User: What chemical problem does this site on a bacterial HicB family protein pose for an 84-residue minibinder?

Target: MKEYKGYTATIEVADDVLHGEIIGIRDVVTFEADSIPELQRAFEDSVDDYLEFCASEGVKPGKSFSGQFIIRTTPDLHRRVHSAAATAGESVNAWVAQILERETVK

Starting binder: QPPRSIKIEIGKDSVLLQFGNESLELKKDDDKRLYAKKGDIRIRYRRKDGFSFAIQSSGSPEILELFREASRELFRAMRKVVDQ

Structure prediction before any mutation:
């Protein structure tokens, strides 16, 4: 999807429709389109409607890809990650971030 | 204990959501929209080539994740009510 007003989306084909979800925000915003030519318009309309909805409700819209997100995991994995970062002489954040960067290289 | 699923009931002019001990009814407020607000949860569906809904909850990320997981089923239920 082409970025629009700082938002992007993922697309899934289900039941003969294209189902999209805006990603990188806490709020849940989804859209559907019946065809690929209509997909970008449906996405942009959903962004505009989301922003209008936030304004009408007096709430601040979420921003895509703030660089922050929460991972919920087991206490045991949390401990192992903490130990691995300490062994590497890095903060947990830095250690995890470099691994994520490595695993997500195009 | 956080709710584990959302039960969705489709009415003539509404969609009833049940999760844990909570319920929330999205009511048709014109021929293209469903809306509900309960506490800090706000949901709006708008028929406009698959337009979605937005949920804001400052107090429960688990509820937002629950809605995210059910988003396709919720979208279809809301679309069905609006298109009736």
């Amino acid at each position: 999807m082409k970025e629009y007003k700082g938002y992007t989306a993922t697309i899934e084909v289900a039941d003969d429709v294209l189902h999209g979800e805006i990603i990188g925000i806490r709020d849940v915003v989804t859209f559907e389109a019946d065809s690929i030519p209509e997909l970008q318009r449906a996405f942009e309309d959903s962004v505009d409607d989301y922003l209008e909805f936030c304004a009408s409700e007096g709430v601040k819209p979420g921003k895509s890809f703030s660089g922050q997100f929460i991972i919920r995991t087991t206490p045991d994995l949390h401990r192992r990650v903490h130990s691995a970062a300490a062994t590497a002489g890095e903060s947990v954040n830095a250690w995890v971030a470099q691994i994520l960067e490595r695993e997500t290289v195009k | 204990q956080p709710p584990r699923s959302i039960k969705i009931e489709i009415g003539k002019d509404s969609v009833l959501l049940q999760f844990g001990n909570e319920s929330l009814e999205l009511k048709k407020d014109d021929d293209k929209r469903l809306y509900a607000k309960k506490g800090d949860i706000r949901i709006r569906y708008r028929r406009k080539d698959g337009f979605s809904f937005a949920i804001q909850s400052s107090g429960s990320p688990e509820i937002l994740e629950l809605f995210r997981e059910a988003s396709r089923e919720l979208f279809r239920a809301m679309r069905k009510v609006v298109d009736q």

Reply: The site combines an exposed β-strand, offering backbone hydrogen bonds, with a neighboring helix where aromatic rings sit among acidic side chains. A binder has to accommodate both greasy and charged surfaces. All structures and effects on binding here are computational calls from a model, not measurements. Each trial is compared with the reference, the best design so far.

User: Does R to P at position 72, in the binder's helix, weaken the interaction?

Reply: No, the predicted interaction tightens greatly, and this becomes the reference. R72 forms a salt bridge with target E12 and touches A14 and H19, while proline keeps no stable contact. However, the binder repositions: its F51 reaches target E38 and R41, and its S52 makes a backbone hydrogen bond with target E32. The new seating plausibly outweighs the lost bridge.

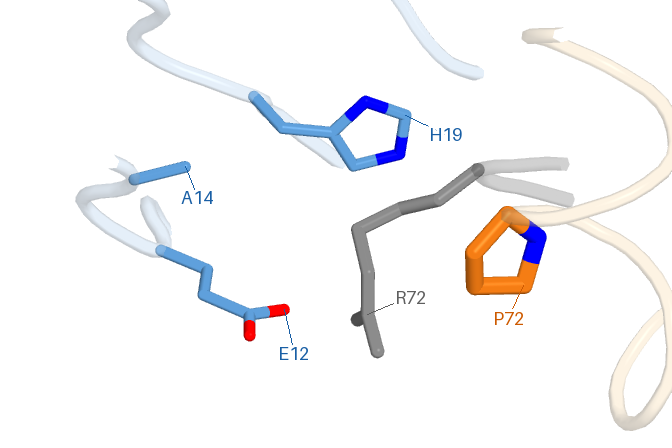
R to P at position 72 near target E12, A14 and H19, with the old side chain gray, the new one orange and target residues blue. Dashes in these pictures mark polar contacts in a single prediction; the text goes by what most predictions agree on, which may be fewer bonds.

User: How would you rate Y to E at position 35 with S to L at position 60 for affinity?

Reply: Strongly negative, by prediction. Binder Y35 hydrogen-bonds to target E57 and loop residue S60 grazes target R26; neither replacement holds a contact, and the binder moves. Glutamate may be repelled by E57, though the two mutations aren't separated.

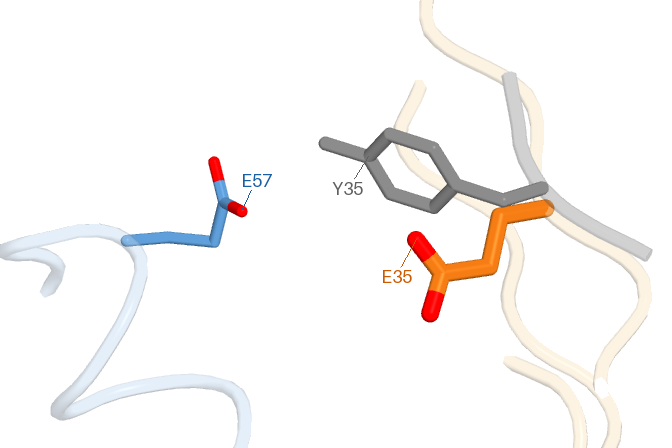
Y to E at position 35, with target E57.

User: Does the binder do better with G to E at position 59?

Reply: No, predicted binding is far worse. This loop glycine's backbone hydrogen bond to target R26 disappears, and binder F51 leaves target E38, R41 and A42 as the complex rearranges. Added negative charge may suit this acidic target poorly.

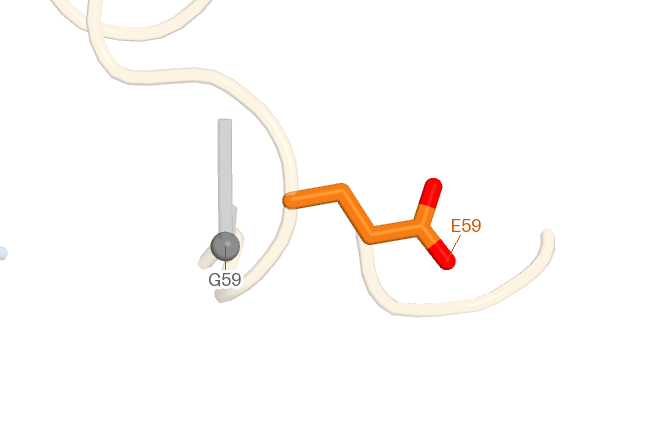
G to E at position 59, with the old binder laid onto the new pose and no target residue near enough to draw.

User: Does F to Q at position 75 leave binding unchanged?

Reply: No, modelled binding goes down. From the binder's helix, F75 covers target H19, T30, F31 and E32. Glutamine hydrogen-bonds to the first two and touches the others, but the binder shifts and loses its S52 backbone bond to target E32. The ring seems to support this reference's seating.

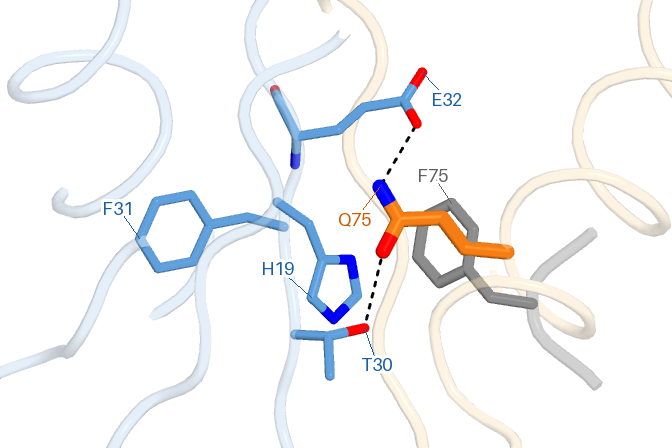
F to Q at position 75, with target H19, T30, F31 and E32.

User: Does binding rise after F to M at position 75?

Reply: No, it is predicted to fall sharply. Methionine keeps target F31 and E32 but lets go of H19 and T30, and the binder's S52 backbone bond again disappears. Hydrophobicity alone apparently cannot replace the ring's broad shape.

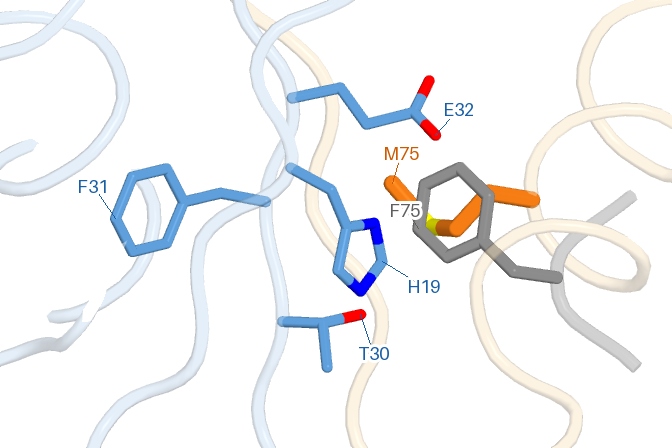
F to M at position 75, with target H19, T30, F31 and E32.

User: Is a variant with F to T at position 53, Q to M at position 56 and F to Q at position 75 worth synthesizing for tighter binding?

Reply: Yes, likely worth it: predicted binding improves, making this the reference. On the binder strand that pairs with the target, F53 touches target F31, D45, S46 and D49; the smaller threonine keeps S46 and hydrogen-bonds to D49. M56 preserves the backbone bond to target V28, and Q75 hydrogen-bonds to target T30.

Binder R47 and K48 gain salt bridges to target D34 and D45, and binder G50 gains a backbone bond to D34. Since Q75 alone is unfavorable, the benefit presumably comes from the other mutations or the combination.

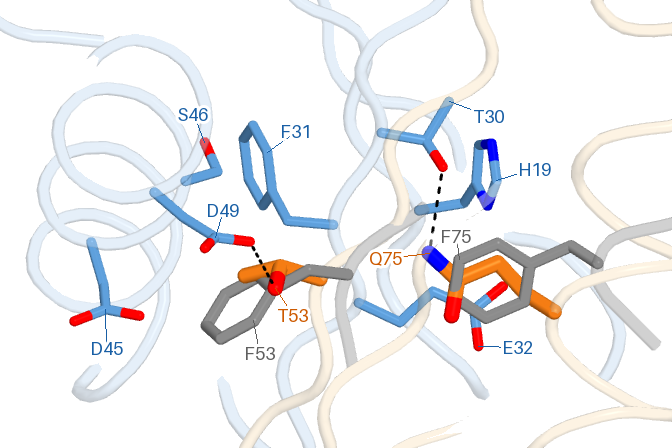
F to T at position 53 and F to Q at position 75, with target residues including T30, E32, S46 and D49.

User: Does R to K at position 47 weaken the interaction?

Reply: No, the computed interaction is essentially unaffected. Lysine drops the salt bridge to target D34, while binder F51 picks up target A33. That bridge looks dispensable, and the reference keeps R47.

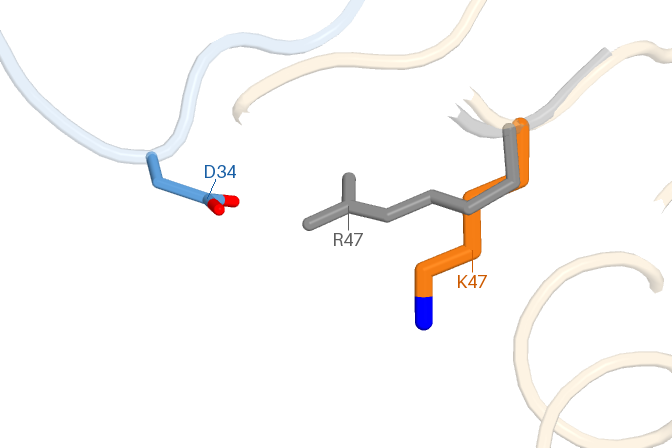
R to K at position 47, with target D34.

User: Rate F to I at position 51 with R to H at position 76.

Reply: Null, most likely, for predicted affinity. Isoleucine still rests against R41 and A42 in the target's helix, losing D45, and histidine gives up the salt bridge to target E32. A branched hydrophobic residue seems adequate at binder position 51.

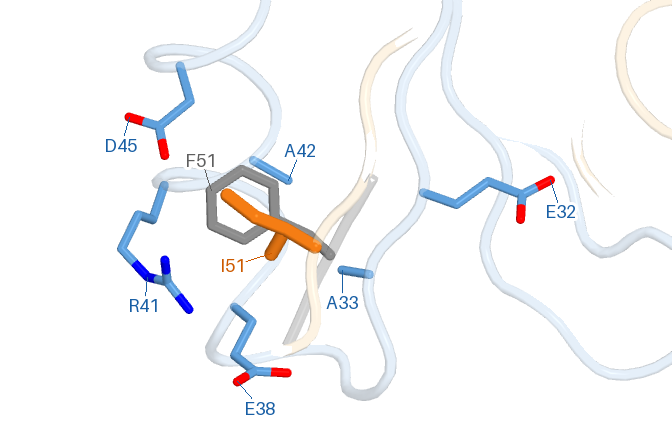
F to I at position 51, with target residues including R41, A42 and D45.

User: Is binding better with R to Y at position 42?

Reply: No, it is modelled as about the same. Tyrosine stays against target F53 but cannot keep arginine's salt bridge to target E57. Binder K37 bridges to E57 instead, which may compensate.

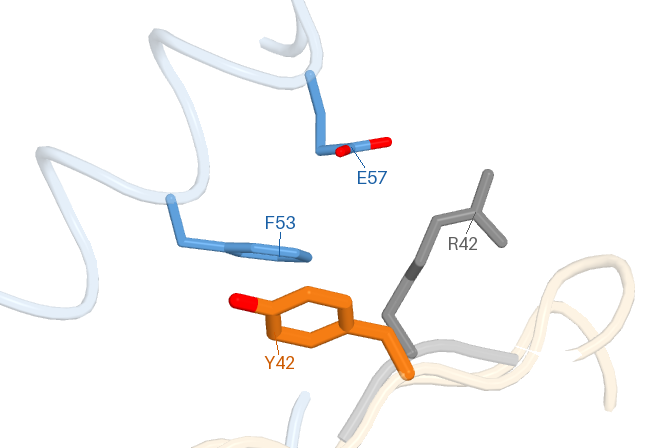
R to Y at position 42, with target F53 and E57.

User: Do F to K at position 51 and I to F at position 55 leave binding unchanged?

Reply: No, predicted binding goes down. Lysine retains target R41 and A42 but puts positive charge near that arginine. Binder I55 nestles among target V29, D49, Y50 and F53; phenylalanine trades V29 and D49 for D27, perhaps fitting less well. Either mutation could be responsible.

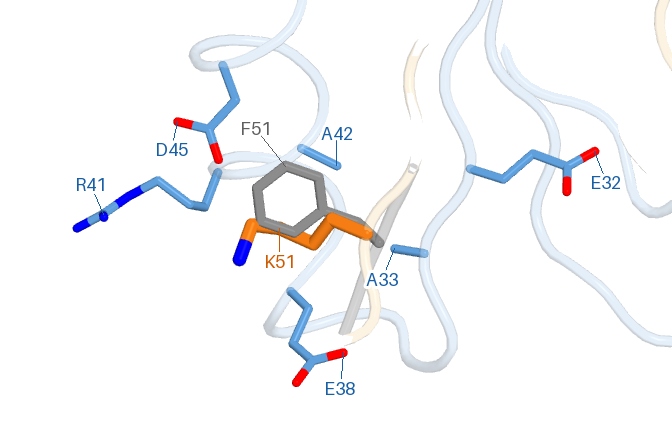
F to K at position 51, with target residues including R41, A42 and D45.

User: Determine whether binding rises after R to Q at position 44 with R to F at position 76.

Reply: No, the prediction stays flat. Salt bridges to target E52 and E32, respectively, vanish, while binder Q44 still touches target F53. Exposed ion pairs often contribute little because water competes for the charges, which may apply here.

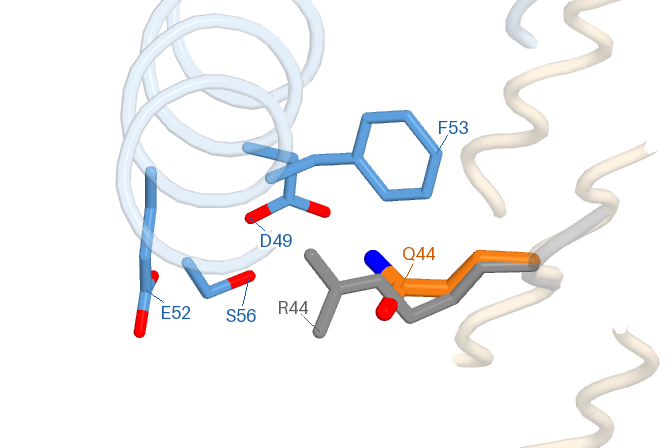
R to Q at position 44, with target D49, E52, F53 and S56.

User: Would you synthesize S to I at position 52, M to L at position 56 and R to K at position 76 together?

Reply: No, this variant is predicted to bind worse. Both strand positions keep their backbone bonds, to target E32 and V28, and binder residue 76 switches its bridge from target E32 to D15. However, binder R47, K48 and G50 lose their links to target D34 and D45. That end of the interface may loosen, though no single mutation can be blamed.

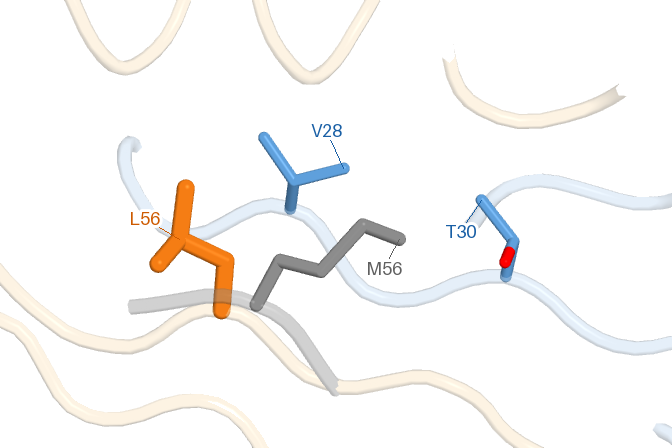
M to L at position 56, with target V28 and T30.

User: Do R to A at position 44, A to R at position 54 and F to L at position 67 weaken the interaction?

Reply: Yes, the model has it weakening greatly. Binder A44 loses the bridge to target E52, R54 adds contacts with target T30, and L67 loses a marginal touch on target V28. In the binder's helix, R68 loses contacts with target E21 and R26, and S71 with target H19. Since losing the E52 bridge is tolerated with Q44, I suspect positions 54 and 67 disturb the helix, but neither is tested alone.

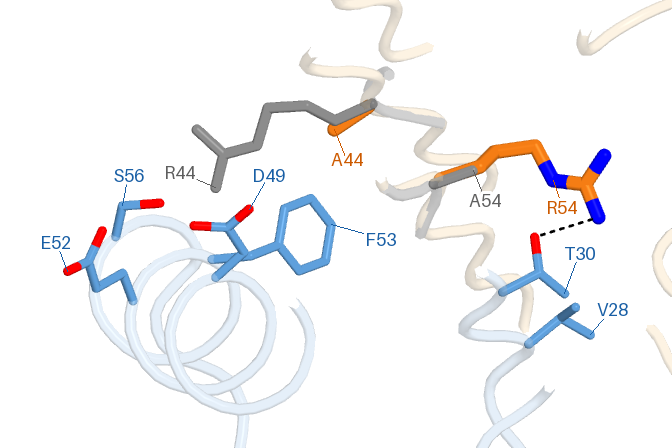
A to R at position 54 and R to A at position 44, with target residues including T30, E52 and F53.

User: Is R to H at position 68 positive, negative or null for affinity?

Reply: Null, according to the prediction. Arginine bridges to target E21, touches V28 and hydrogen-bonds to the R26 backbone; histidine keeps just a hydrogen bond to E21. The contacts don't explain why this costs so little.

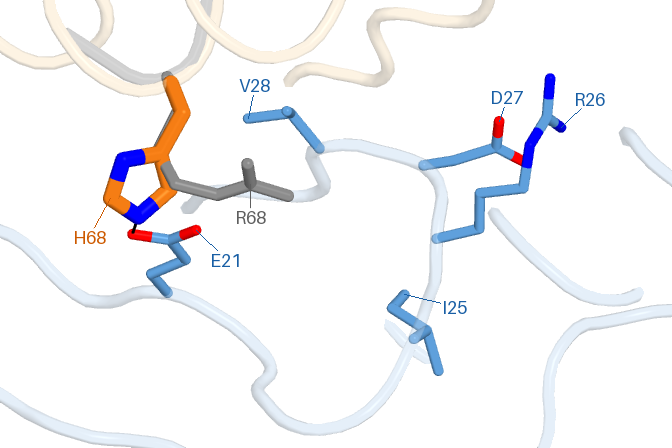
R to H at position 68, with target residues including E21, R26 and V28.

User: Does the binder do better with R to Q at position 42, G to A at position 50 and S to D at position 52?

Reply: No, computed binding is about the same. Binder Q42 hydrogen-bonds to target E57 in place of a salt bridge, and A50 adds contact with target E38. Binder D52 brings like charge near target E32 but adds a hydrogen bond to its backbone. Strand pairing survives, and small gains and losses may cancel.

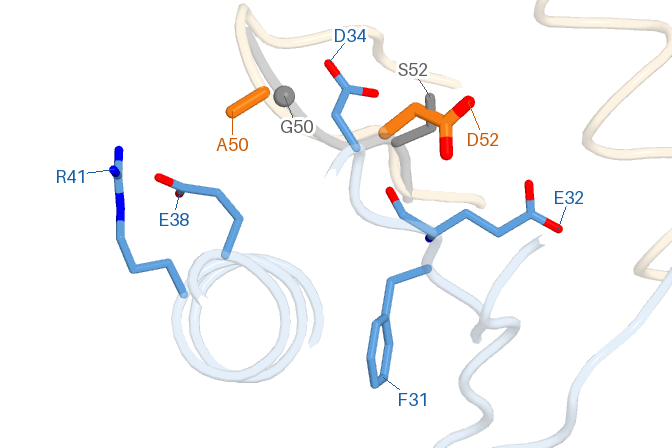
G to A at position 50 and S to D at position 52, with target residues including E32, D34 and E38.

User: Do G to K at position 59 and R to A at position 79 leave binding unchanged?

Reply: Yes, unchanged in the model. Lysine only skims target R26, as glycine does in this reference, and alanine gives up a salt bridge to target D34. Position 59 can evidently take a side chain, so glutamate's earlier penalty may reflect its charge or the earlier reference.

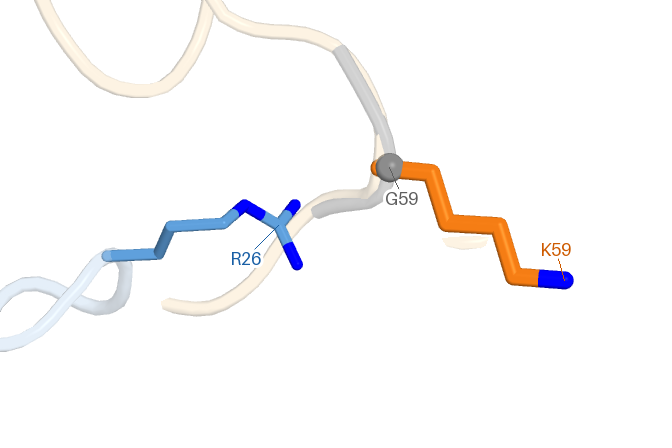
G to K at position 59, with target R26.

User: Does binding rise after Y to F at position 35 with L to E at position 64?

Reply: No, predicted binding stays flat. Removing the tyrosine hydroxyl removes its hydrogen bond to target E57. In the binder's helix, glutamate replaces a contact on target R26 with a like charge near target D27. Both positions appear forgiving here.

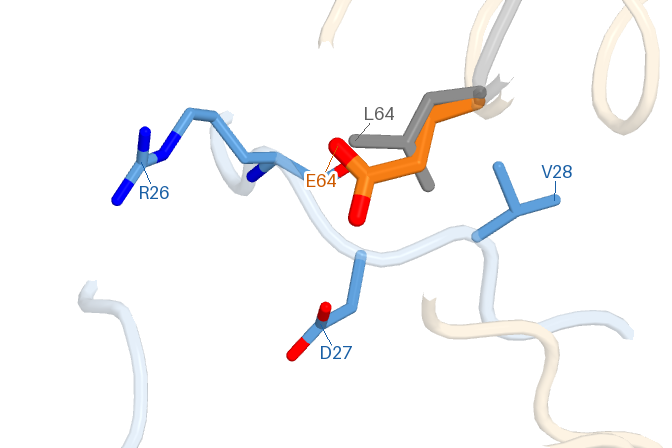
L to E at position 64, with target R26, D27 and V28.

User: Is A to L at position 54 with M to V at position 56 worth making?

Reply: Yes, likely so: binding is predicted to improve, and this becomes the reference. Both residues keep their backbone bonds, to target T30 and V28. Binder F51 gains target A33, and binder T53 moves its hydrogen bond from target D49 to S46. Valine favors β-strands and leucine may add packing within the binder, but the contacts don't settle the cause or which mutation matters.

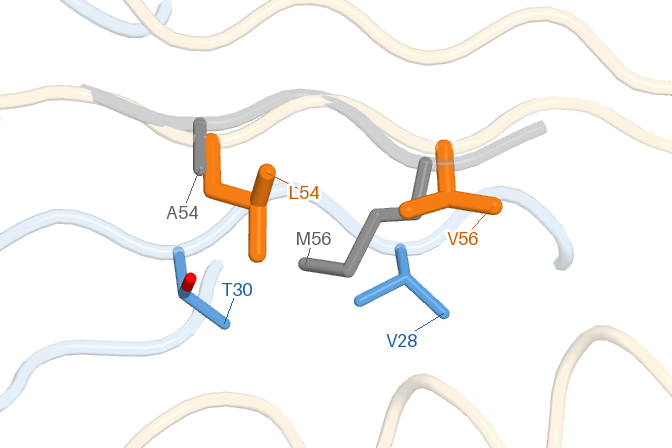
M to V at position 56 and A to L at position 54, with target V28 and T30.

User: Do Y to K at position 35 and G to Q at position 59 weaken the interaction?

Reply: No, the predicted interaction is essentially unaffected. Lysine loses tyrosine's contacts with target E57 without forming a bridge, and glutamine, like glycine, just brushes target R26. Both seem peripheral, so the reference stands.

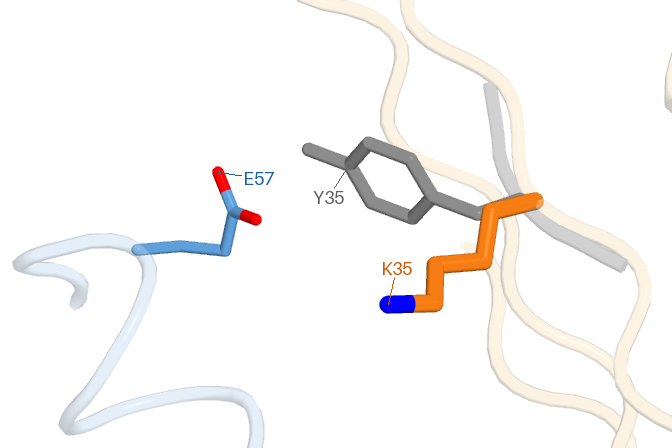
Y to K at position 35, with target E57.

User: Which design comes out best?

Reply: The one carrying T53, L54, V56, P72 and Q75. It is predicted to bind far better than the start, with a confidently modelled interface.

Final binder: QPPRSIKIEIGKDSVLLQFGNESLELKKDDDKRLYAKKGDIRIRYRRKDGFSTLIVSSGSPEILELFREASPELQRAMRKVVDQ

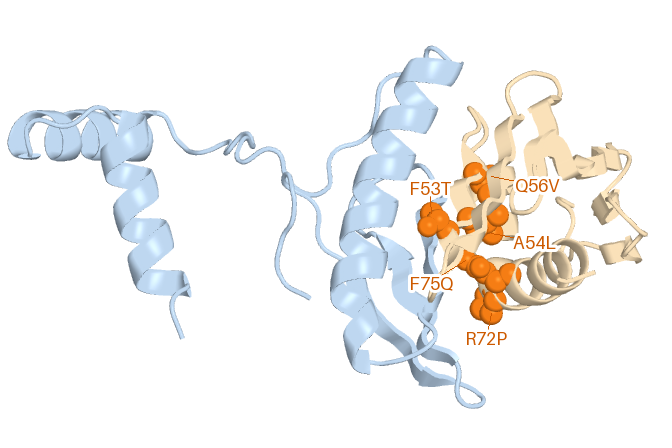
The whole final complex, with the target pale blue, the binder pale orange and side chains that differ from the start as orange spheres.

User: What does this target want from a binder?

Reply: The predictions favor a paired strand, with binder positions 50, 52, 54 and 56 making backbone bonds to target D34, E32, T30 and V28. Toward the target's helix, they favor hydrophobic F or I at 51, small polar T at 53, and I at 55 against target V29, Y50 and F53. Leucine at 54 and valine at 56 do well together. In the binder's helix, proline at 72 gives the clearest single gain, and position 75 prefers phenylalanine until T53 and M56 accompany glutamine.

Basic binder residues complement the target's acids, but the salt bridges from 42, 44, 47, 68, 76 and 79 each appear expendable. The predictions argue against E59 and M75 in the setting tested. They also disfavor the binder combinations E35 with L60, K51 with F55, I52 with L56 and K76, and A44 with R54 and L67, whose individual effects remain unresolved.